# Shaping a minibinder against S-adenosylmethionine decarboxylase

The target is the S-adenosylmethionine decarboxylase proenzyme from Atribacterota: MKKVFEAGTHLVLDGFTSDTSLLQDLDRVRAFLDEYPDRMHMTKIMPPYVFRYQGDTSQESGLSGIVIIAESHISIHTFPAKGYLSVDVFSCKPFDAEEATQYLIEYFHLSDFQRQILDRGVEYPKELGESISMVYEDRLENLERMAST

The starting binder has 88 residues: SKKEEILELIEEAKEILKEEPSEEEFEKLKEMFEKLFAAVDEFADEGDKDEAHSLYFNALLAFANAGSPYYSNPSILKALSALEEFLQ

In silico complex, binder last:
């Protein structure tokens, strides 16, 4: 039986750029999180939070950021040594995923990307919905495996 | 102390999160997370910057999901407890 569904959209994007300086620029990433919700007609409820993190190796170091919006949030993680970033846009309201993607391509000069667009609450098993942080951990584990190889 | 301030904020947030927060309690939680950020940022400059920020980020991420179908008070409480344990 199909579960009762709440409307919503989750954009998952893994992107690659040769302009790795953009992935290290904390002020620019903060500005991205400050501007991006307005482009999608979303209302911020707290200022963006961005910080530098140092992993065990330079391949695991970069920036992490989040901005909370009225019905959800947007997060970004950068890995400059890999020329890689990940972005998650969670919204309980529909948004233009193509516009959201195009903005990311232009802002970070993405040369390649993989994207998934998911309907929240219809296609997710309960465990997946409870594990947004687990999805985050899974991405970190994959990057750790790639760095070790 | 800054550490004591952080621990008090965490305990107050955890008390609110024992049940689904009211709209007023949710506004309180937002203010508490802003204060918590400032306190963690100040503490992290003294030593374990990366770990403190990472633990705070995980708590903030769990809190950001509070109003979605993926809401999980246990996840928020778990993340806050990890930060609390790091600080003692």
């Amino acid at each position: 039986m199909k579960k009762v569904f709440e409307a919503g959209t989750h954009l998952v994007l893994d992107g690659f750029t040769s302009d790795t300086s953009l992935l290290q620029d904390l002020d620019r990433v903060r500005a991205f999180l400050d501007e991006y919700p307005d482009r999608m007609h979303m209302t911020k409820i707290m200022p963006p939070y961005v910080f530098r993190y140092q992993g065990d190796t330079s391949q695991e170091s970069g920036l992490s950021g989040i901005v909370i919006i009225a019905e959800s949030h947007i997060s970004i993680h950068t890995f400059p040594a890999k020329g890689y970033l990940s972005v998650d846009v969670f919204s309980c309201k529909p948004f233009d995923a193509e516009e959201a993607t195009q903005y990311l391509i232009e802002y970070f000069h993405l040369s390649d990307f993989q994207r998934q667009i998911l309907d929240r609450g219809v296609e997710y098993p309960k465990e997946l919905g409870e594990s947004i942080s687990m999805v985050y951990e899974d991405r970190l584990e994959n990057l750790e495996r790639m760095a070790s190889t | 102390s800054k550490k004591e301030e952080i621990l008090e904020l965490i305990e107050e947030a955890k008390e609110i999160l024992k049940e689904e927060p009211s709209e007023e309690e949710f506004e309180k939680l937002k203010e508490m997370f802003e204060k918590l950020f400032a306190a963690v940022d100040e503490f992290a400059d003294e030593g374990d910057k990366d770990e403190a920020h990472s633990l705070y980020f995980n708590a903030l991420l769990a809190f950001a999901n509070a109003g979605s179908p993926y809401y999980s008070n246990p996840s928020i409480l778990k993340a806050l407890s990890a930060l609390e344990e790091f600080l003692q």

The binder's second and third helices lie against a largely nonpolar target surface, formed by a loop carrying Ile45 and Met46 and strands carrying Tyr49, Phe51, Ile66, Ile68 and His73. All structures and binding effects here are computed, not measured, and may be mistaken.

Each round modifies the parent, meaning the best design so far. Replacements always refer to the binder.

## Round 1: S54F

Binder Ser54, on helix 3, only grazes target Phe51. What does a phenyl ring do here?

Prediction: The modelled interaction gets stronger, and S54F is kept. The binder shifts, the ring meets target Phe51, Tyr53 and Ile132, and binder Asp50 gains a hydrogen bond to the target backbone. The ring probably fills a nonpolar space that serine leaves open.

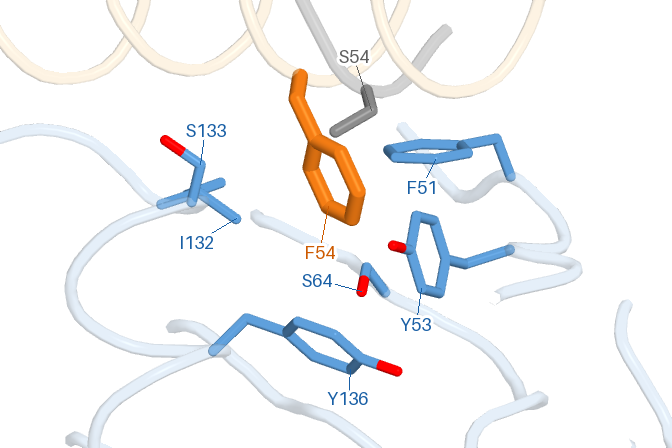
S54F near target Phe51, Tyr53 and Ile132, with the old side chain gray, the new one orange and target residues blue. Here and below, any dashes link polar atoms that lie close in one sampled model; only those that persist from model to model count as bonds in the text.

## Round 2: Y56F

Binder Tyr56, on helix 3, makes marginal contact with target Tyr49. Does its hydroxyl matter?

Prediction: Removing it is predicted to boost binding, so Phe56 stays. The ring rests against target Tyr49, and a shifted pose brings binder Phe33 and Phe63 onto target Met46, though other contacts lapse. A purely nonpolar side chain may settle here more easily.

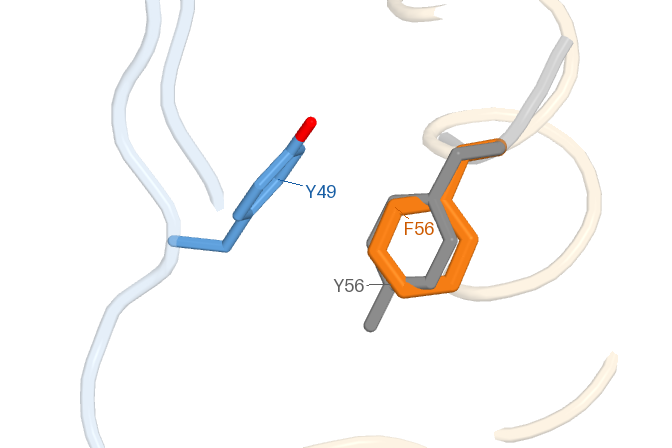
Y56F beside target Tyr49.

## Round 3: F37D

Binder Phe37, on helix 2, leans on target Tyr49. How does aspartate compare?

Prediction: The variant is a poorer predicted binder and is dropped. Asp37 still reaches target Tyr49 in a shifted pose, but probably pays for placing a charge against nonpolar surface.

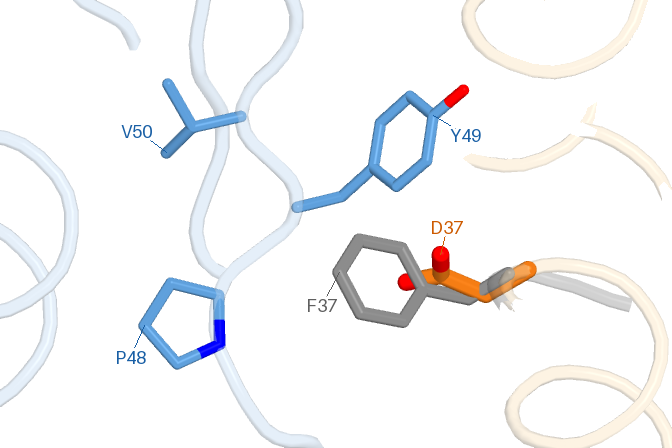
F37D near target Pro48, Tyr49 and Val50.

## Round 4: H53M and L61A

On helix 3, binder His53 touches target Phe51, and binder Leu61 touches target Ile66 and His73. What follows from methionine and alanine?

Prediction: Modelled binding is about unchanged, so the parent stands. Met53 retains target Phe51, while Ala61 keeps only target His73. The binder shifts, gaining contacts with target Glu71 and shedding others, so gains and losses may cancel.

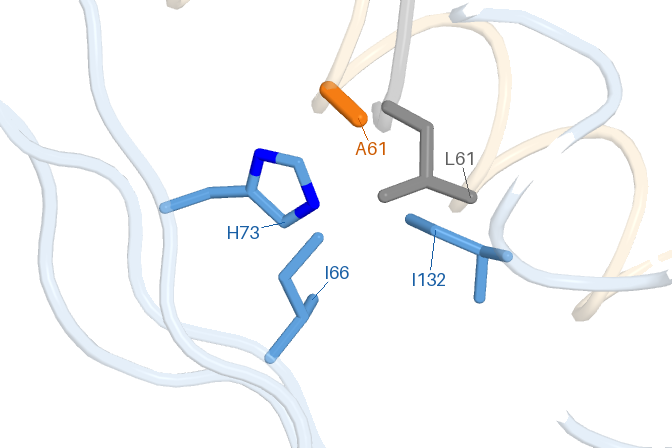
L61A near target Ile66, His73 and Ile132.

## Round 5: F37M and N65Y

Binder Phe37 lies against target Tyr49, while binder Asn65, on helix 3, brushes target His73. How do methionine and tyrosine fare?

Prediction: The pair makes a better predicted binder and is carried forward. Met37 spans target Met46, Pro47 and Tyr49, perhaps because its flexible chain follows the loop. Tyr65 reaches target His73, Phe90, Pro125 and Leu128. This round cannot separate their contributions.

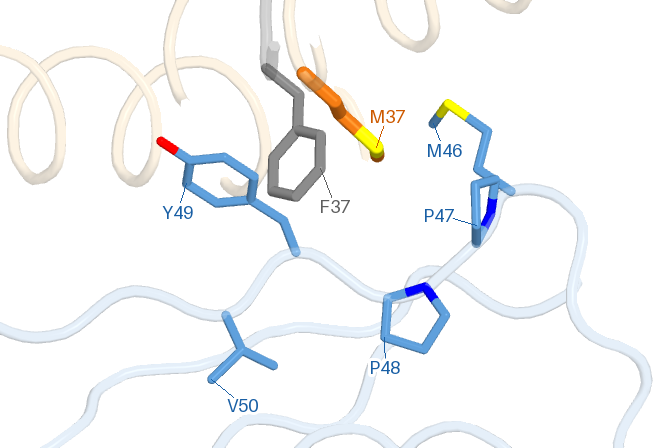
F37M along target Met46, Pro47 and Tyr49.

## Round 6: K30H

Binder Lys30, on helix 2, rests on target Ile45. What happens with histidine?

Prediction: The modelled interaction gets much weaker, and Lys30 remains. His30 touches target Ile45 and Met46 and hydrogen-bonds to the former's backbone, while binder Asp50 loses its bond to target Gly55. These contacts hardly explain so large a decline.

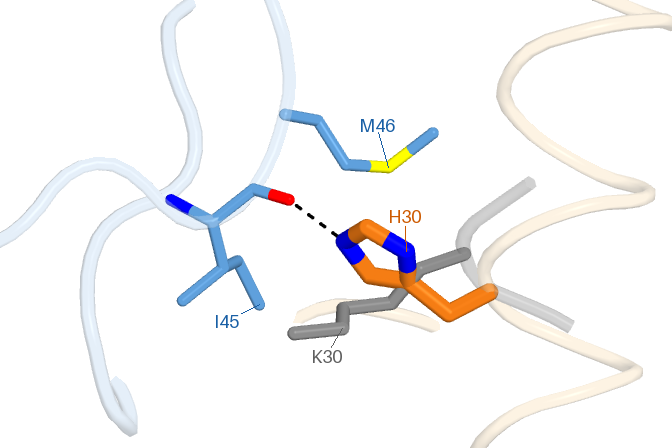
K30H beside target Ile45 and Met46.

## Round 7: D50N, F54M, Y65N and P69E

Binder Asp50, on helix 3, hydrogen-bonds to the backbone of target Gln54 and Gly55. Binder Phe54 meets target Phe51, Tyr53 and Ile132, binder Tyr65 covers the patch around target Phe90, and the binder's loop residue Pro69 touches target Phe5. What if all four change?

Prediction: Together they are predicted to boost binding, giving a new parent. Asn50 bonds to the backbone of target Arg52 and Gln54, plausibly helped by an amide that both donates and accepts hydrogen bonds. Met54 keeps the ring's three partners, Asn65 makes only glancing contact, and Glu69 has no steady partner. The shifted pose also brings binder Phe57 onto target Tyr49 and Ile132. No single replacement can be credited.

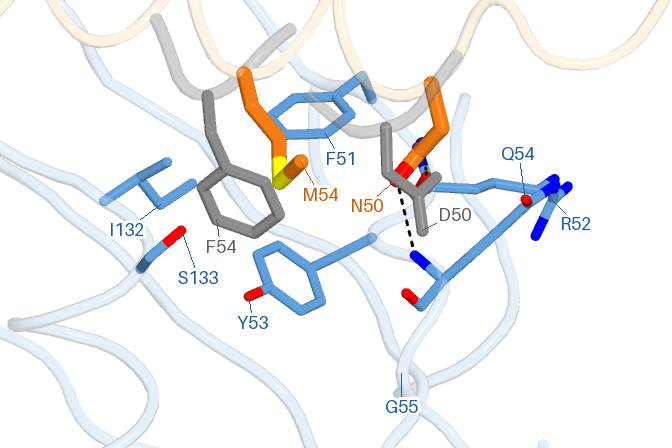
D50N and F54M near target Phe51, Arg52, Tyr53, Gln54 and Ile132.

## Round 8: D41M, L60F, S68Y and S75R

Binder Asp41, on helix 2, skims target Tyr49 and Val50, and binder Leu60, on helix 3, sits against target Tyr49, Ile66 and Ile68. Binder Ser68 and Ser75 lack steady partners. What do four larger side chains bring?

Prediction: The result is a far poorer predicted binder and is discarded. Met41 meets target Tyr49, Phe60 adds target Met46, Arg75 reaches target Leu128, and Tyr68 makes extensive contact, including backbone hydrogen bonds to target Glu71 and Ser72. However, binder Met37 loses target Met46, and binder Asn50 loses target Arg52. Crowding may disturb the existing fit, though the cause is not isolated.

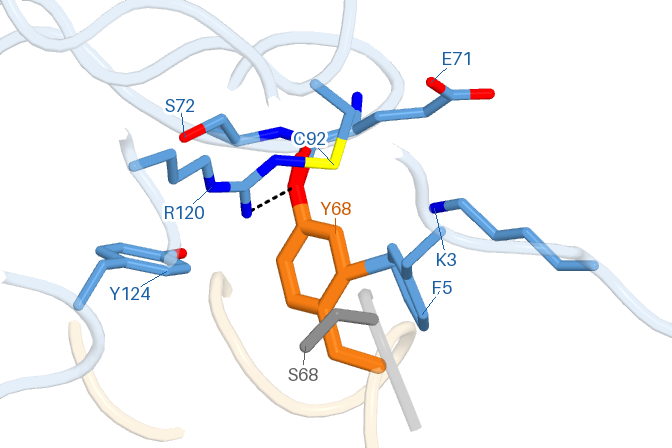
S68Y near target Phe5, Glu71, Ser72, Cys92 and Tyr124.

## Round 9: E20Q, F56L, L60H and F63Y

The binder's loop residue Glu20 has no steady partner. On helix 3, its Phe56 touches target Tyr49, its Leu60 target Tyr49, Ile66 and Ile68, and its Phe63 target Met46 and Ile68. How does this combination do?

Prediction: It is predicted to diminish binding and is set aside. Gln20 stays unengaged and Leu56 keeps target Tyr49. In the shifted pose, His60 hydrogen-bonds to that tyrosine but leaves both isoleucines, Tyr63 loses steady contact, and helix 2 loses contacts with the target loop. Added polarity on this nonpolar face is a plausible cause.

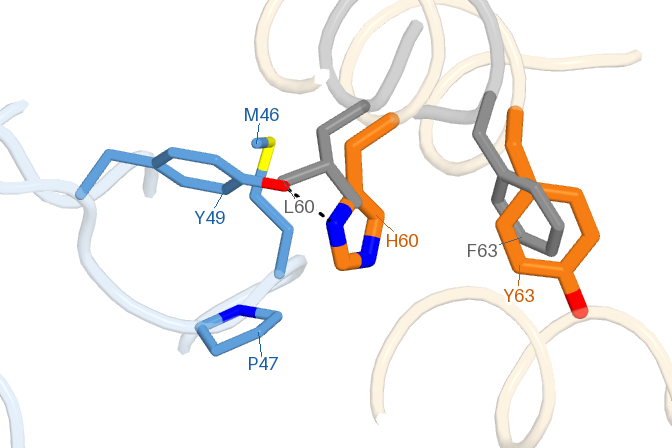
L60H and F63Y near target Met46, Pro47 and Tyr49, with the old binder laid onto the new pose.

## Round 10: K30H

Binder Lys30 still rests on target Ile45. How does histidine fare in the present parent?

Prediction: The modelled interaction gets weaker, so lysine stays. His30 again adds target Met46 and a backbone hydrogen bond to target Ile45, while distant contacts with target Arg52 and Ser131 lapse. Lysine's flexibility or charge may matter, but the local contacts give no clear reason.

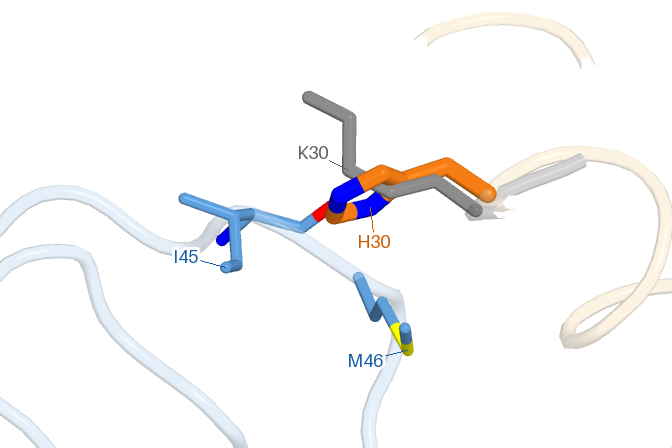
K30H next to target Ile45 and Met46.

## Round 11: N65Y

Binder Asn65 lightly touches target His73 and Gly129. What does tyrosine do on its own?

Prediction: Predicted binding holds about level, and Asn65 is retained. Tyr65 lies against target His73, Phe90, Tyr124 and Gly129, yet the added contact brings no clear benefit. This hints that Met37 drove the gain in round 5, although the parent was different then.

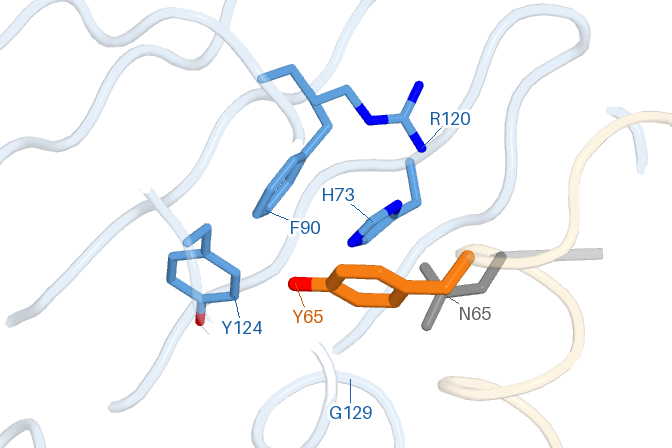
N65Y near target His73, Phe90, Tyr124 and Gly129.

## Round 12: M37D

Binder Met37 spans target Met46, Pro47 and Tyr49. What does aspartate do in its place?

Prediction: It is predicted to diminish binding sharply and is rejected. Asp37 keeps only target Tyr49. As in round 3, a short, charged side chain seems ill suited to this nonpolar patch.

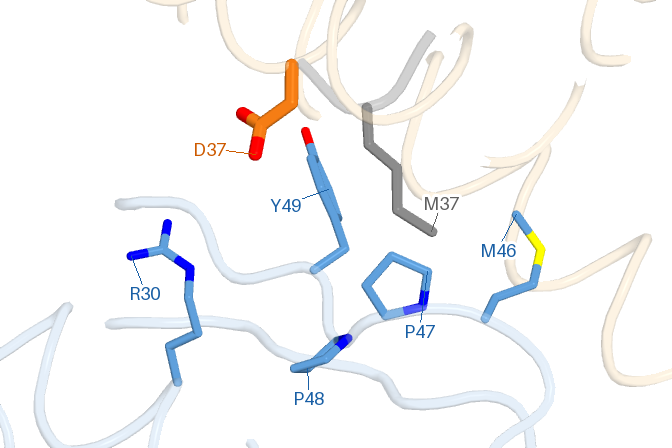
M37D near target Met46, Pro47 and Tyr49.

## Round 13: L60I

Binder Leu60 contacts target Tyr49, Ile66 and Ile68. Does swapping it for its isomer matter?

Prediction: The variant is a poorer predicted binder, so leucine remains. Ile60 holds both target isoleucines but misses target Tyr49. Branching closer to the backbone probably gives the wrong shape, despite equal size and similar hydrophobicity.

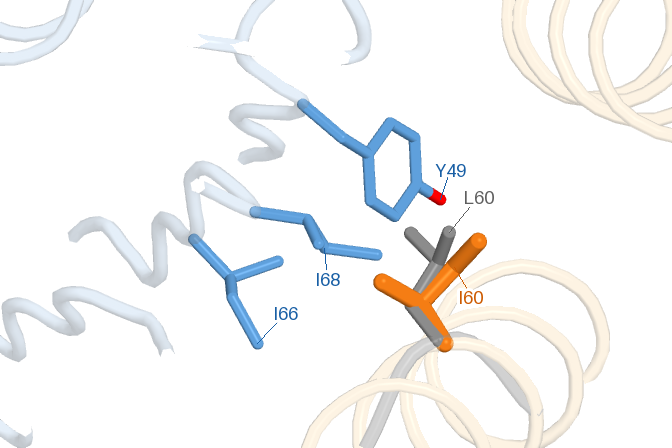
L60I among target Tyr49, Ile66 and Ile68.

## Round 14: M37A, L60H, L61F and N65L

Binder Met37 and Leu60 flank target Tyr49, binder Leu61 touches target Ser131, and binder Asn65 grazes target His73 and Gly129. What comes of replacing them together?

Prediction: The modelled interaction gets far weaker, and the parent is kept. No reliable pose emerges, so new contacts cannot be assigned. Shrinking position 37 while making position 60 polar may undermine the nonpolar core, but the other replacements could contribute.

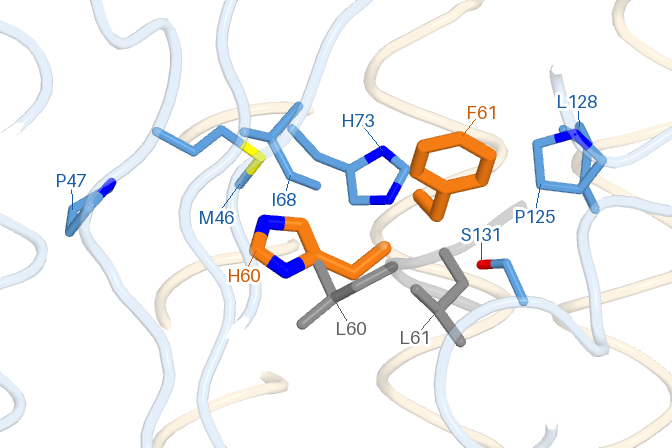
L61F and L60H with target Met46, Pro47, Ile68, His73 and Ser131.

## Round 15: F63L

Binder Phe63 lies against target Met46 and Ile68. What changes with leucine?

Prediction: Expected binding changes little, and Phe63 stays. Leu63 keeps both partners, suggesting that nonpolar contact matters more here than aromaticity.

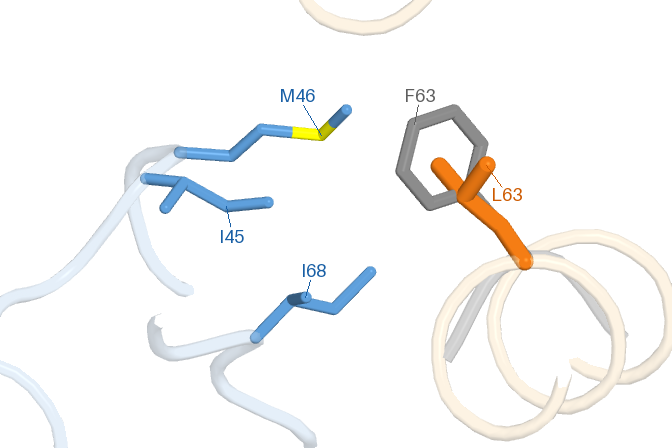
F63L near target Ile45, Met46 and Ile68.

## Round 16: A64H

Binder Ala64, on helix 3, sits against target Ile68 and His73. How does an imidazole ring fare?

Prediction: The variant is a much poorer predicted binder and is dropped. His64 adds target Ser72 and Phe90, but the pose moves, separating binder Phe63 from target Ile68 and binder Asn58 from target Ser131. The ring is probably too bulky for this close approach.

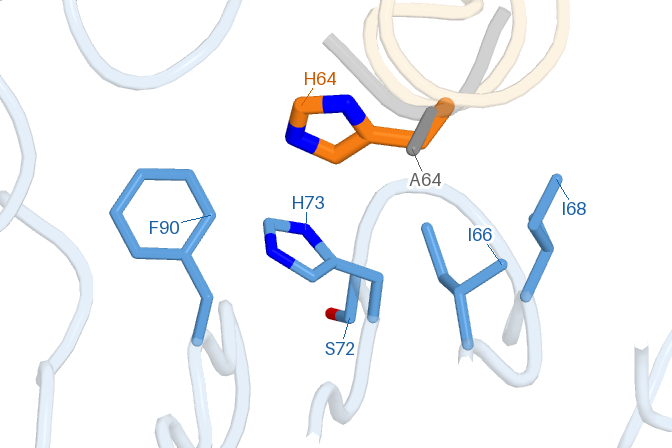
A64H among target Ile68, Ser72, His73 and Phe90.

## Round 17: F56L

Binder Phe56 rests on target Tyr49. What does leucine alone do?

Prediction: The modelled interaction is about as strong as before, so the parent stands. Leu56 keeps target Tyr49 while contacts elsewhere come and go. Either nonpolar side chain seems adequate, which suggests that round 9's decline arose from its other replacements.

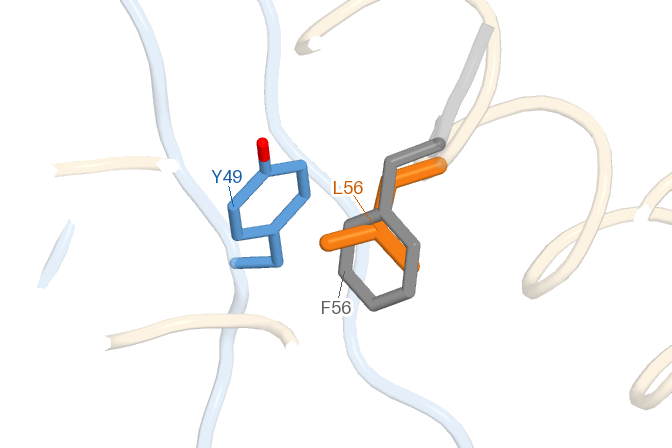
F56L beside target Tyr49.

## Round 18: Y70F

Binder Tyr70, in a loop, has no steady target partner. What does removing its hydroxyl do?

Prediction: Predicted binding is essentially unchanged, and Tyr70 is retained. Phe70 is equally unengaged, probably leaving the interface indifferent to the hydroxyl.

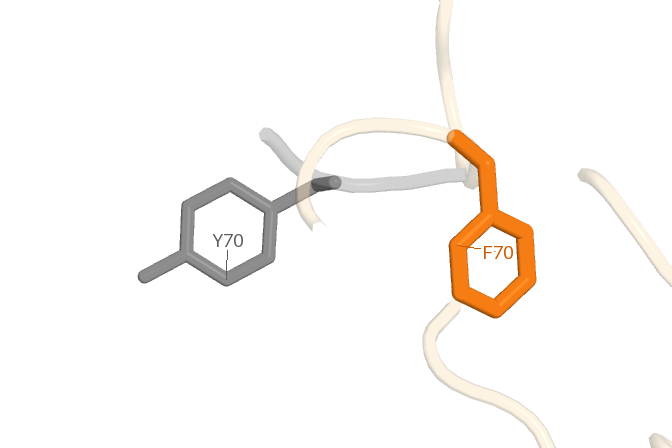
Y70F, with the old binder laid onto the new pose and no target residue close enough to draw.

## What this target wants from a binder

The best design comes from round 7 and carries F37M, D50N, S54M, Y56F and P69E. It is a far better predicted binder than the start, with a confidently modelled interface.

Its sequence is: SKKEEILELIEEAKEILKEEPSEEEFEKLKEMFEKLMAAVDEFADEGDKNEAHMLFFNALLAFANAGSEYYSNPSILKALSALEEFLQ

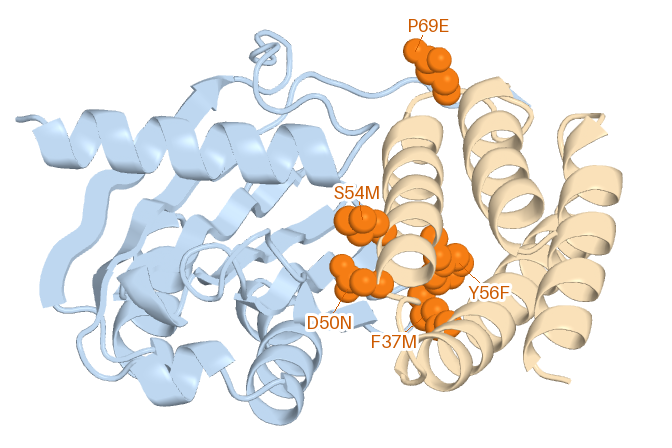
The final complex, with the target pale blue, the binder pale orange and side chains that differ from the start as orange spheres.

The predictions favor a closely fitted nonpolar face. On the binder, that means methionine at 37 against target Met46, Pro47 and Tyr49; methionine or phenylalanine at 54 against target Phe51, Tyr53 and Ile132; and leucine at 60 against target Tyr49, Ile66 and Ile68. Positions 56 and 63 each accept phenylalanine or leucine. Binder Phe57 is central, though never varied, and Asn50 supplies hydrogen bonds to the target backbone, though its benefit is not isolated.

The predictions also favor keeping binder Lys30 and the small Ala64, and avoiding aspartate at 37, isoleucine at 60 and histidine at 30 or 64. Added polarity at 60 and 63 is suspect, on evidence from combined replacements only. Extra contacts at the rim, as with binder Tyr65, need not improve predicted binding.